Supplementary note: stepwise redesign of an antibody Fv against a YCII-related domain-containing protein

The most distinctive residue of this site is a histidine on a helix, able to stack against a ring, accept a nonpolar neighbor or form a hydrogen bond. The target is a YCII-related domain-containing protein, and the sequence shown may be one domain of it. The binder is an antibody Fv with a heavy chain (HC) and a light chain (LC). Structures and outcomes alike are computed here; none has been measured.

Target sequence: MNQYLITAYDFTDEHALERRMAIRPHHLDGASALKANGNFILGGAMLNDEGKMIGSTMVLQFETEEELEAWKQGEPYITQKVWETVDVKPFKVATVS
Starting design, HC then LC: VH: EVQLQESGAELMKPGASVKISCKATGYSITDYAMEWIKQRPGHSLEWIGEIYAEVNYTYYNEKVKGKVTFTADASSNTAYMQLSSLTSEDSAVYYCARRDRGFDYWGQGTTLTVSS VL: DIELTQSPATLSVTPGDSVSLSCRASQSIFASLHWYQQKSHESPRLLIKYTSELESGIPSRFSGSGSGTDFTLSINSVETEDFGVYFCQQAFNLPFTFGGGTKLDIK

Backbone model:
């Protein structure tokens, strides 16, 4: 599978965090589906100095770029405007012993 | 034990409004989204939308926008769905369901009949 | 909206038969598919989450498989309590949508 590093930052409007928390159950359900299909390696929220969520980092894997694009089309944080920016880079998870 | 108890069957006239309740026991309705589903006789299930009371989040299927309003009362652990401007197309069984990855617990259904 | 097409519409079997029910999505939904059973005059009951994860309390004769656009619910050795209607539901994107159902009837 091809691995990808996703770095996403939230919108910064006054309702951004409220919107993230409202949509987060859908996002986590999506992550569970990715895990069940073998596409999910790692994910978490990026925090500011006050400990509030301001973005997300994920490491995902897909067989094809078409699958990656399909994931983007359905990702609730994208479709419901939680993430303002989404950067996707090729990635390789290191093996550490 | 998780249970969802809906209000009883309703016989309504066109143009009226109705409010269906869904009382949860065994968990707090603030911990999970409550889903609402319509099923007309002989038809499949149709998702109406959801409410996540913890953050005052609601989402409505575009097909029912303007007809349906969700509310919740944490003190009575009850979710509500109001349908307005009733027509015969609204005659159906209406379910509430809890979402925990899937819709894992369902109410018994509320039959709504709209007839002139 | 993501459409789910279930086939066949009706499947008539004798208890003890093994069956497979098909659900096809109009676009890839990865593994974001759930299966429900609805018996006559009852609420739907969740059987399988995320394509293949059996819900607690569901008999092991039920299994799910597939990914992307093509999904299958399998029942190994159908029992009399298994007759009813089976629905697939996608949870990939809002609005959530259901298939039209497959009715499993006694032959």
């Amino acid at each position: 599978m091809n691995q990808y590093l996703i770095t996403a930052y939230d919108f910064t409007d006054e309702h951004a965090l409220e919107r993230r928390m409202a949509i987060r159950p859908h996002h986590l359900d999506g992550a569970s589906a990715l895990k069940a299909n073998g596409n999910f390696i790692l994910g978490g929220a990026m925090l500011n100095d006050e400990g509030k969520m301001i973005g997300s980092t994920m490491v995902l894997q897909f067989e094809t770029e078409e699958e990656l694009e399909a994931w983007k089309q359905g990702e609730p944080y994208i479709t419901q405007k939680v993430w303002e920016t989404v950067d996707v880079k090729p990635f390789k998870v290191a093996t550490v012993s | 034990e998780v249970q969802l108890q809906e209000s009883g069957a309703e016989l309504m006239k066109p143009g009226a409004s109705v409010k269906i309740s869904c009382k949860a026991t065994g968990y707090s309705i603030t911990d999970y989204a409550m889903e609402w589903i319509k099923q007309r006789p002989g038809h499949s299930l149709e998702w109406i939308g959801e409410i996540y009371a913890e953050v005052n989040y609601t989402y409505y299927n575009e097909k029912v926008k303007g007809k349906v309003t969700f509310t919740a009362d944490a003190s009575s652990n009850t979710a509500y769905m109001q349908l307005s401007s009733l027509t015969s197309e609204d005659s159906a069984v209406y379910y509430c369901a809890r979402r925990d990855r899937g819709f894992d617990y369902w109410g018994q259904g509320t039959t709504l009949t709209v007839s002139s | 909206d993501i459409e789910l097409t279930q086939s066949p519409a009706t499947l008539s079997v004798t208890p003890g038969d093994s069956v497979s029910l098909s659900c096809r999505a109009s676009q890839s939904i990865f593994a974001s598919l759930h299966w429900y059973q609805q018996k006559s005059h009852e609420s739907p009951r969740l059987l399988i989450k995320y394509t293949s994860e059996l819900e607690s309390g569901i008999p092991s004769r039920f299994s799910g498989s597939g990914s992307g656009t093509d999904f299958t619910l399998s029942i190994n050795s159908v029992e009399t309590e298994d007759f009813g209607v089976y629905f697939c539901q996608q949870a990939f994107n809002l609005p959530f949508t259901f298939g039209g159902g497959t009715k499993l009837d006694i032959k």

Numbering runs sequentially along each chain, without antibody-scheme gaps. Binder residues carry HC or LC; residues without a chain label belong to the target. The histidine is H26. Near it lie P25, the acidic D29 and a run of small residues, S32, A33 and A36. N37 and W71 offer polar and aromatic surface, and E18 adds a second acidic patch. The starting design has no pose that the model holds with confidence. Each trial below is compared with the working design, meaning the best so far.

Trial 1 combines HC A33L, in CDR-H1, with LC S32A, in CDR-L1. Without a confident starting pose, the old contacts of both residues are unknown. When the pair is introduced into the working design, predicted binding to the target improves, and both swaps are carried forward. HC L33 now rests against P25, while LC A32 only grazes A33. The larger nonpolar side chain plausibly suits the proline, but the trial does not separate the two swaps.

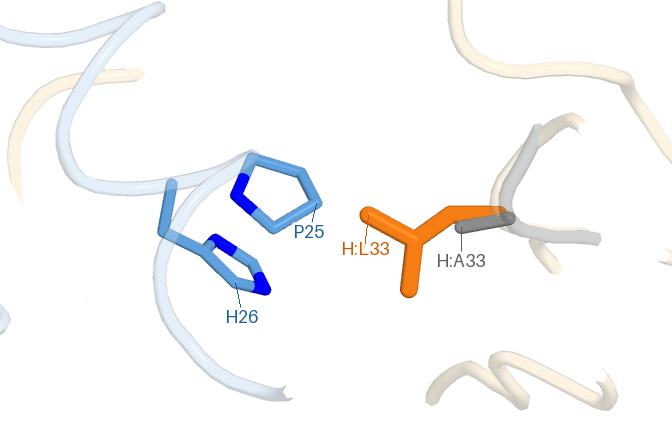
HC A33L near P25 and H26, with the old side chain in gray, the new one in orange and target residues in blue. Here and below, any dashes link polar atoms that lie close in one sampled model; the text goes by what most predictions agree on, which may be fewer bonds.

Trial 2 is HC R99F, in CDR-H3. HC R99 hydrogen-bonds to H26, lies against it and forms a salt bridge with D29. Predicted binding to the target after R99F: improved, by a large margin. The swap joins the working design. HC F99 packs against H26 and D29, HC L33 and HC E50 now also pack on H26, and LC S67 gains a hydrogen bond to N37. A likely reason is that an uncharged side chain is cheaper to bury than arginine, even at the cost of a salt bridge.

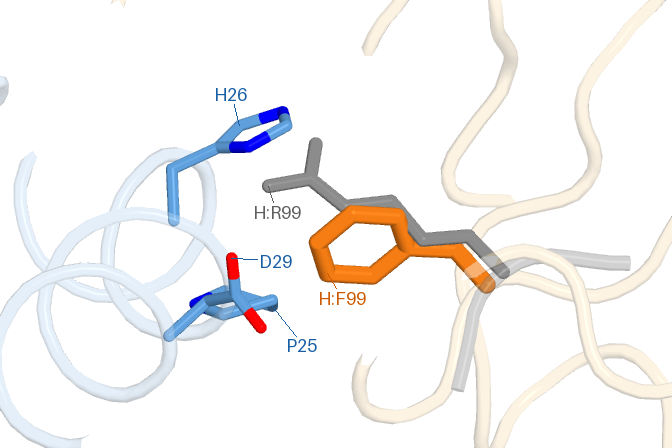
HC R99F, shown with P25, H26 and D29.

Trial 3 is LC L94I, in CDR-L3, where LC L94 packs on H26. In the L94I variant, predicted recognition of the target is intact, about level with the working design, which stays as it was. LC I94 makes only light contact with H26 and Q80. The two side chains are similar in size and equally nonpolar, which may be why so little changes.

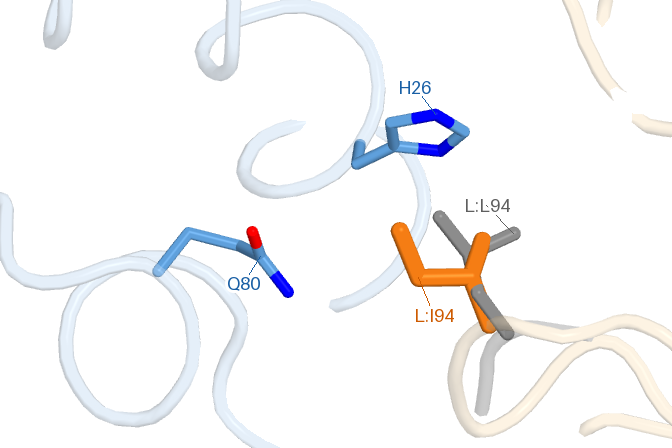
LC L94I, shown with H26 and Q80.

Trial 4 joins HC E50L and HC V55E, both in CDR-H2, with LC Y50W in CDR-L2 and LC F92M in CDR-L3. HC E50 hydrogen-bonds to H26 and packs on it; HC V55 packs on A22. LC Y50 hydrogen-bonds to D29 and covers D29, S32, A33 and A36, while LC F92 lies on G74. In the presence of these four swaps, predicted binding appears greatly diminished, and none is kept. HC L50 merely grazes H26, and HC E55 sits close to E18, a like charge. LC W50 keeps hydrogen bonds to D29 but loses A36; LC M92 touches W71 and G74 weakly. HC E35 and LC H34 gain hydrogen bonds to H26 and D29, and HC Y57 reaches R19, but HC Y52 leaves P25 and LC L94 leaves H26. Repulsion at E18 may contribute, though no single swap can be blamed.

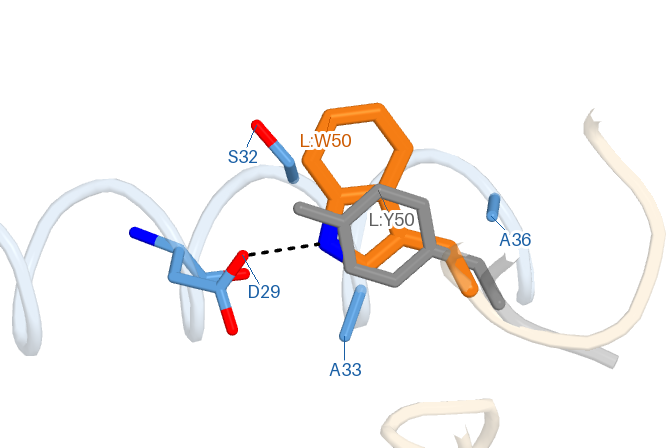
LC Y50W, shown with D29, S32, A33 and A36.

Trial 5 is LC N93G, in CDR-L3. LC N93 has only slight contact with Q73 and G74. The predicted binding outlook for N93G is neutral, and the working design is retained. LC G93 still brushes G74, and neighboring LC F92 now packs on W71. Little was at stake in the old side chain, which plausibly explains the small effect.

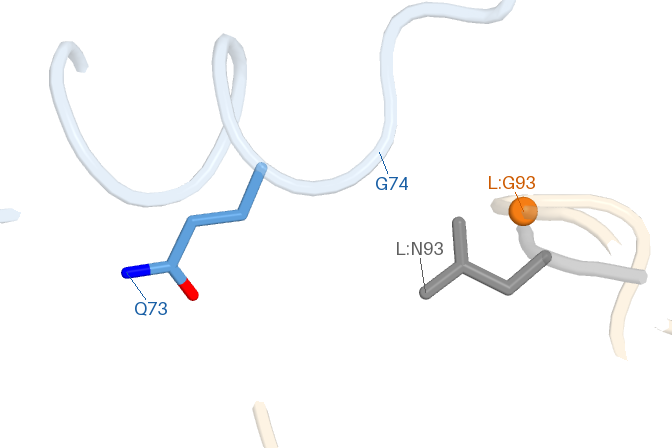
LC N93G, shown with Q73 and G74.

Trial 6 is HC L33T, in CDR-H1, where HC L33 packs on P25 and H26. When L33T is introduced into the working design, predicted binding is weakened severely, so the leucine stays. HC T33 makes only faint contact with P25, and LC L94 loses its packing on H26. As the only change made, the swap itself accounts for the predicted loss; threonine is smaller and more polar, and probably fills this nonpolar spot poorly.

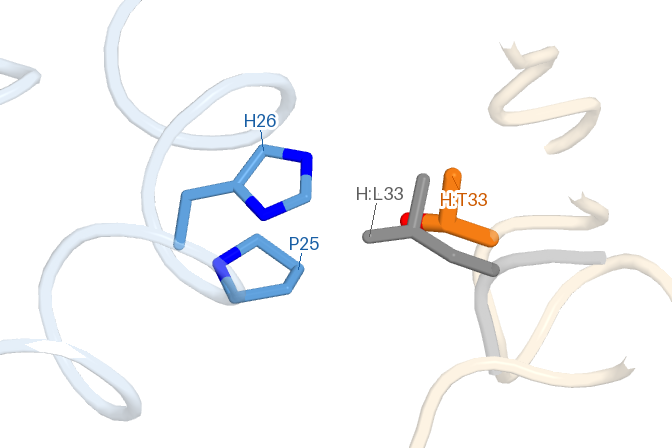
HC L33T, shown with P25 and H26.

Trial 7 combines HC L33D and HC E50D with LC F92R and LC L94Y. In the working design HC L33 covers P25 and H26, HC E50 hydrogen-bonds to and packs on H26, LC F92 lies on G74, and LC L94 lies on H26. Predicted binding to the target after the four swaps: reduced, and heavily. All are dropped. HC D33 and HC D50 each hydrogen-bond to H26 without packing on it. LC R92 bonds to the backbone of G74 and forms a salt bridge with E75, and LC Y94 packs on H26, P76 and Q80. HC Y57 gains R19, but HC Y52 loses P25, HC V55 loses A22 and LC S67 loses its bond to N37. The new polar contacts apparently do not repay the lost nonpolar ones, though the swaps cannot be judged singly.

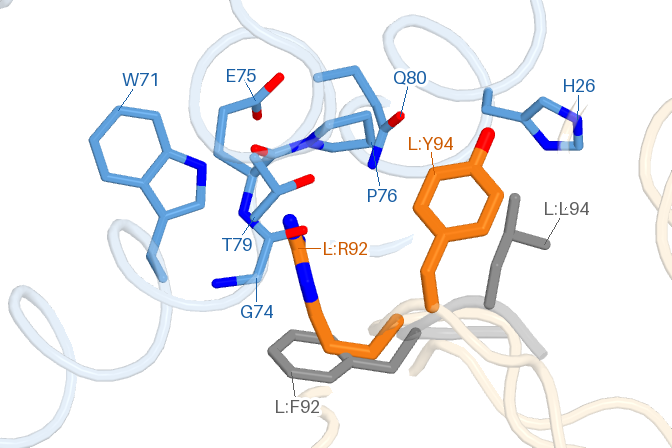
LC F92R and LC L94Y, shown with H26, W71, G74, E75, P76, T79 and Q80.

Trial 8 is HC Y52W, in CDR-H2. HC Y52 packs on A22 and P25. In the Y52W variant, predicted recognition of the target is about as good as before, and the tyrosine is kept. HC W52 packs on the same two residues, as might be expected when one large aromatic replaces another.

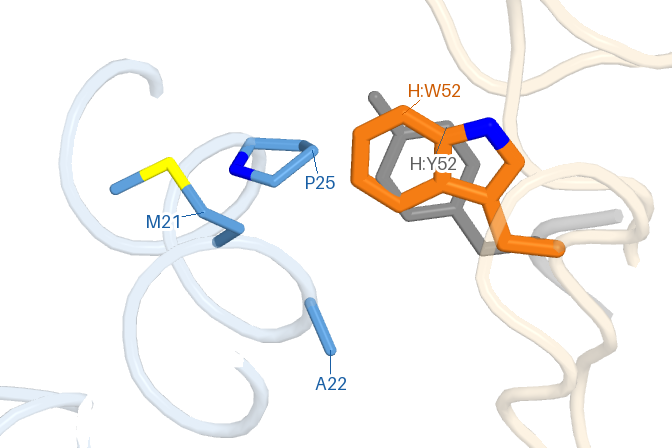
HC Y52W, shown with M21, A22 and P25.

Trial 9 pairs HC Y57M, in CDR-H2, with HC G102Y, in CDR-H3. HC Y57 packs on A22 and I23, and HC G102 just touches D29. In the presence of both swaps, predicted binding appears far poorer, and neither is carried forward. HC M57 shifts to E18, R19 and A22, while HC Y102 finds no steady contact. HC R101 packs on D29, but HC Y52 loses P25, HC V55 loses A22 and LC Y50 loses its packing on D29. A bulky residue in place of glycine may disturb the surrounding loops; the pairing leaves that unproven.

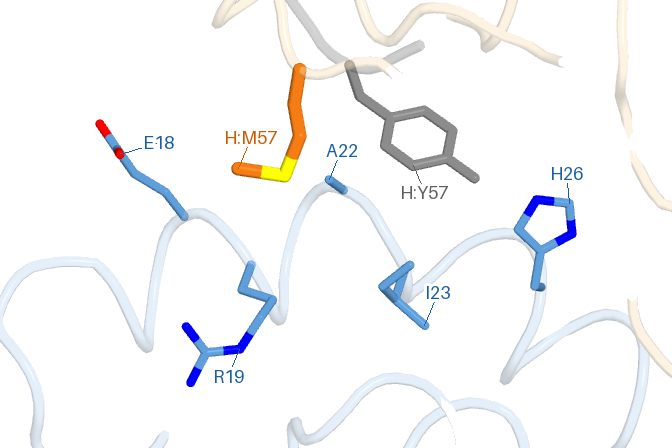
HC Y57M, shown with E18, R19, A22, I23 and H26.

Trial 10 combines HC F99H with LC A31Y, LC Y50H and LC F92Q. HC F99 packs on H26 and D29, LC A31 on A36 and N37, and LC F92 on G74; LC Y50 bonds to D29 and covers D29, S32, A33 and A36. The predicted binding outlook for the set is strongly negative, and the working design stands. HC H99 hydrogen-bonds to D29 but leaves H26, LC Y31 keeps only N37, LC H50 keeps only A33, and LC Q92 still packs on G74. HC R101 packs on S32 and its backbone bonds to D29, but HC D100 now sits near D29, a like charge. LC F30 loses N37 and W71, and LC S67 loses its bond to N37. The broad loss of packing fits the result, without identifying a main cause.

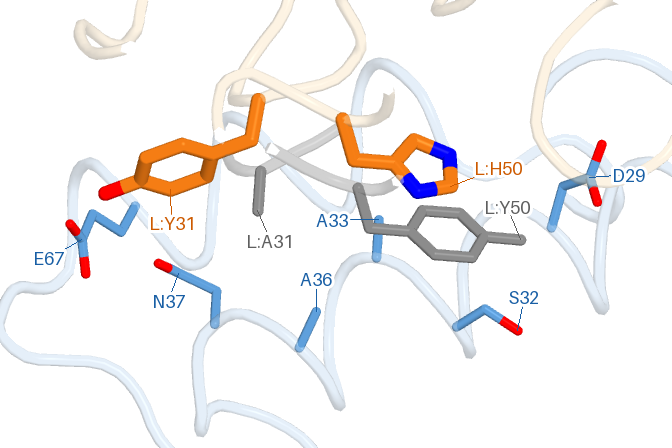
LC Y50H and LC A31Y, shown with D29, S32, A33, A36, N37 and E67.

Trial 11 joins HC Y57E with LC F30L, LC A32V and LC Y50W. HC Y57 packs on A22 and I23, LC F30 covers N37, F62, E67, A70 and W71, LC A32 grazes A33, and LC Y50 makes its hydrogen bond and packing around D29. When the four are introduced together, predicted binding is left essentially unchanged, and the working design is not replaced. HC E57 packs on A22 but lies near the like-charged E18. LC L30 keeps E67, A70 and W71, LC V32 packs on A33, and LC W50 covers S32, A33 and A36 without bonding to D29. LC F92 gains A70, while HC V55 loses A22, HC F99 loses H26 and LC A31 loses A36. Retained nonpolar contact on the light-chain side may offset these losses.

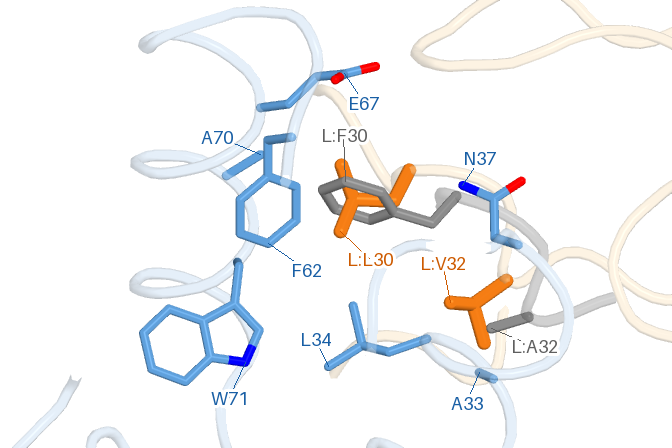
LC F30L and LC A32V, shown with A33, L34, N37, F62, E67, A70 and W71.

Trial 12 is LC A31Q, in CDR-L1, where LC A31 packs on A36 and N37. Predicted binding to the target after A31Q: reduced, by a large margin. The alanine remains. LC Q31 still packs on N37 but not A36, LC F30 loses N37, and LC S67 loses its hydrogen bond there. This swap stands alone, and a longer, polar side chain probably crowds a place that suits a small one.

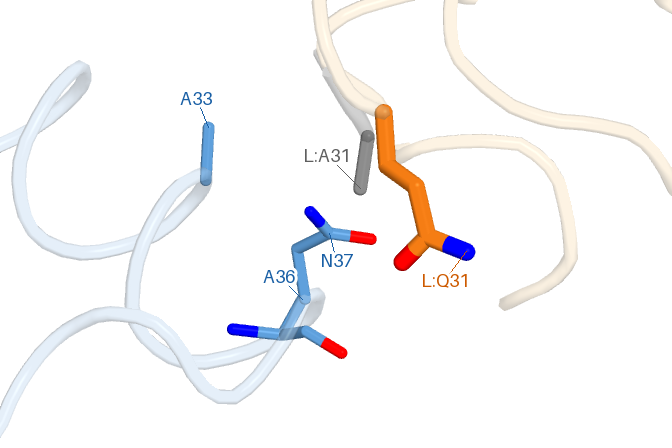
LC A31Q, shown with A33, A36 and N37.

Trial 13 pairs HC L33T with LC F30V. HC L33 packs on P25 and H26; LC F30 spans N37, F62, E67, A70 and W71. In the double variant, predicted recognition of the target is much poorer, and both swaps are discarded. Neither new residue has a contact the model places with confidence. HC L33T is as damaging by itself in trial 6, so the share due to LC F30V remains unknown.

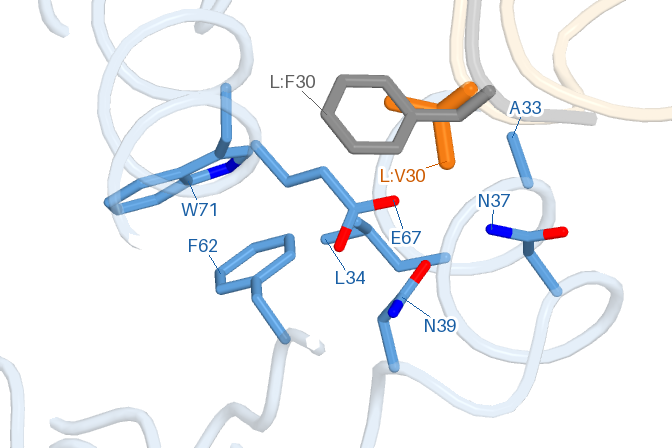
LC F30V, shown with A33, L34, N37, N39, F62, E67 and W71.

Trial 14 is HC Y52N, at the position that packs on A22 and P25. In the presence of Y52N, predicted binding appears unaffected, and the working design keeps its tyrosine. HC N52 hydrogen-bonds to the backbone of A22 instead of packing. That polar contact may compensate for the lost aromatic surface.

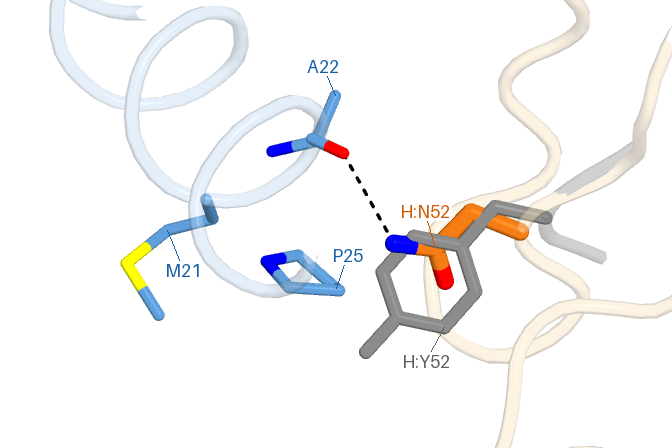
HC Y52N, shown with M21, A22 and P25.

Trial 15 combines HC F99I with LC F30L. HC F99 packs on H26 and D29, and LC F30 on N37, F62, E67, A70 and W71. The predicted binding outlook is neutral, so neither swap is adopted. HC I99 touches D29 only lightly, and LC L30 holds E67, A70 and W71. LC F92 gains A70 and Q73, whereas LC A31 loses A36, LC Y50 loses its packing on D29 and LC S67 loses its bond to N37. Both replacements remain nonpolar, which may soften the cost.

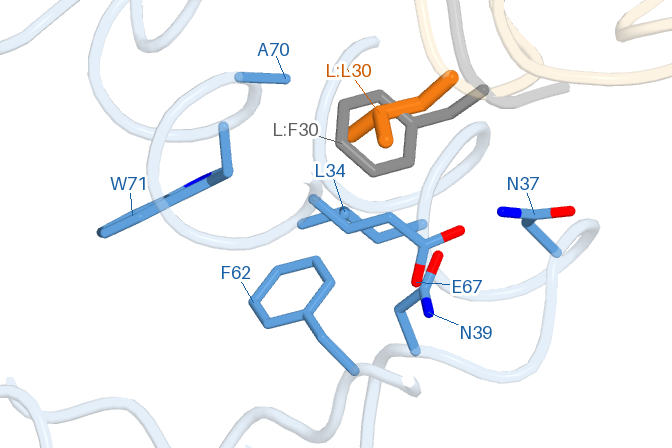
LC F30L, shown with L34, N37, N39, F62, E67, A70 and W71.

Trial 16 joins HC L33T and HC F99G with LC F30L and LC Y50L. The old residues make the contacts already described: HC L33 on P25 and H26, HC F99 on H26 and D29, LC F30 around W71, and LC Y50 around D29. When all four are introduced, predicted binding is weakened drastically, and the working design is unchanged. HC T33 barely meets P25, HC G99 has no steady contact, LC L30 retains A70 and W71, and LC L50 packs on S32, A33 and A36 without the bond to D29. LC A31 also loses A36, and LC L94 loses H26. The loss of HC L33 is probably part of the cause, given trial 6.

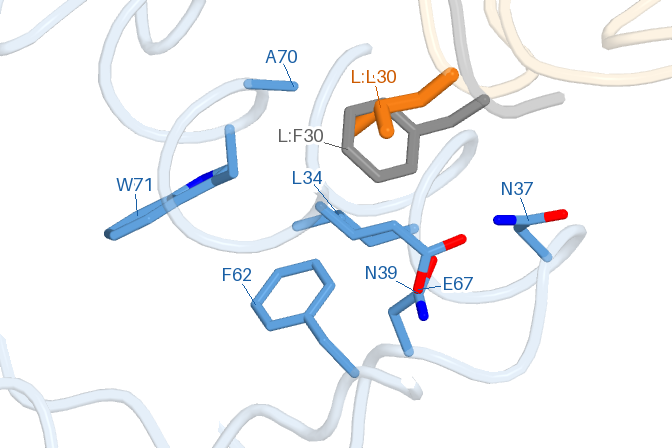
LC F30L in the trial 16 combination, shown with L34, N37, N39, F62, E67, A70 and W71.

Trial 17 combines four light-chain swaps: E53Q and E55D in CDR-L2, N93G and F96Y in CDR-L3. LC E53 and LC E55 have no steady target contact, LC N93 lightly touches Q73 and G74, and LC F96 packs on H26. Predicted binding to the target after the set: improved, and all four enter the working design. LC Y96 keeps its packing on H26 and adds a hydrogen bond to it. LC Q53 grazes A36, LC D55 still touches nothing steadily, and LC G93 brushes G74. LC F92 gains W71 and LC L94 gains Q80, while HC Y52 loses P25 and HC V55 loses A22. The added bond to H26 is a plausible source of the gain, but F96Y is not tested alone.

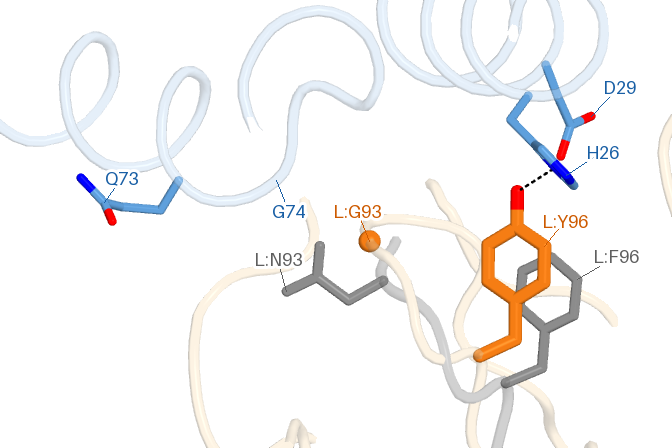
LC F96Y and LC N93G, shown with H26, D29, Q73 and G74.

The design from trial 17 is the overall best, predicted to be far better than the start, with a confidently modelled interface.

Final design, HC then LC: VH: EVQLQESGAELMKPGASVKISCKATGYSITDYLMEWIKQRPGHSLEWIGEIYAEVNYTYYNEKVKGKVTFTADASSNTAYMQLSSLTSEDSAVYYCARFDRGFDYWGQGTTLTVSS VL: DIELTQSPATLSVTPGDSVSLSCRASQSIFAALHWYQQKSHESPRLLIKYTSQLDSGIPSRFSGSGSGTDFTLSINSVETEDFGVYFCQQAFGLPYTFGGGTKLDIK

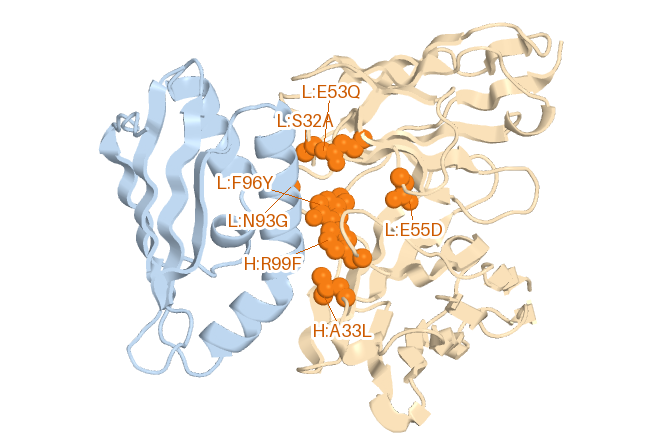
The whole final complex, with the target in pale blue, the binder in pale orange and side chains that differ from the start as orange spheres.

Taken together, the predictions favor a binder that surrounds H26 with nonpolar and aromatic side chains while offering it hydrogen bonds. HC 33 carries the clearest lesson: leucine against P25 and H26 is favored, and threonine alone is predicted to be very costly. At HC 99, phenylalanine is strongly preferred to arginine; isoleucine appears tolerable alongside LC F30L, while histidine and glycine appear only in poor combinations. HC E50 and LC Y96 both hydrogen-bond to H26 in the final model, though neither contribution is isolated.

On the light chain, position 31 wants a small residue beside A36 and N37, and glutamine there is to be avoided. Position 30 wants a broad nonpolar side chain over A70 and W71; leucine may serve, while valine is unresolved. LC Y50 bonds to D29 and covers the small residues nearby, but tryptophan is tolerated in one combination, so that bond may not be essential. HC 52, LC 93 and LC 94 look permissive to the single swaps tried. Acidic side chains near E18 deserve caution rather than a ban, since one such combination is predicted to fail and another to hold level.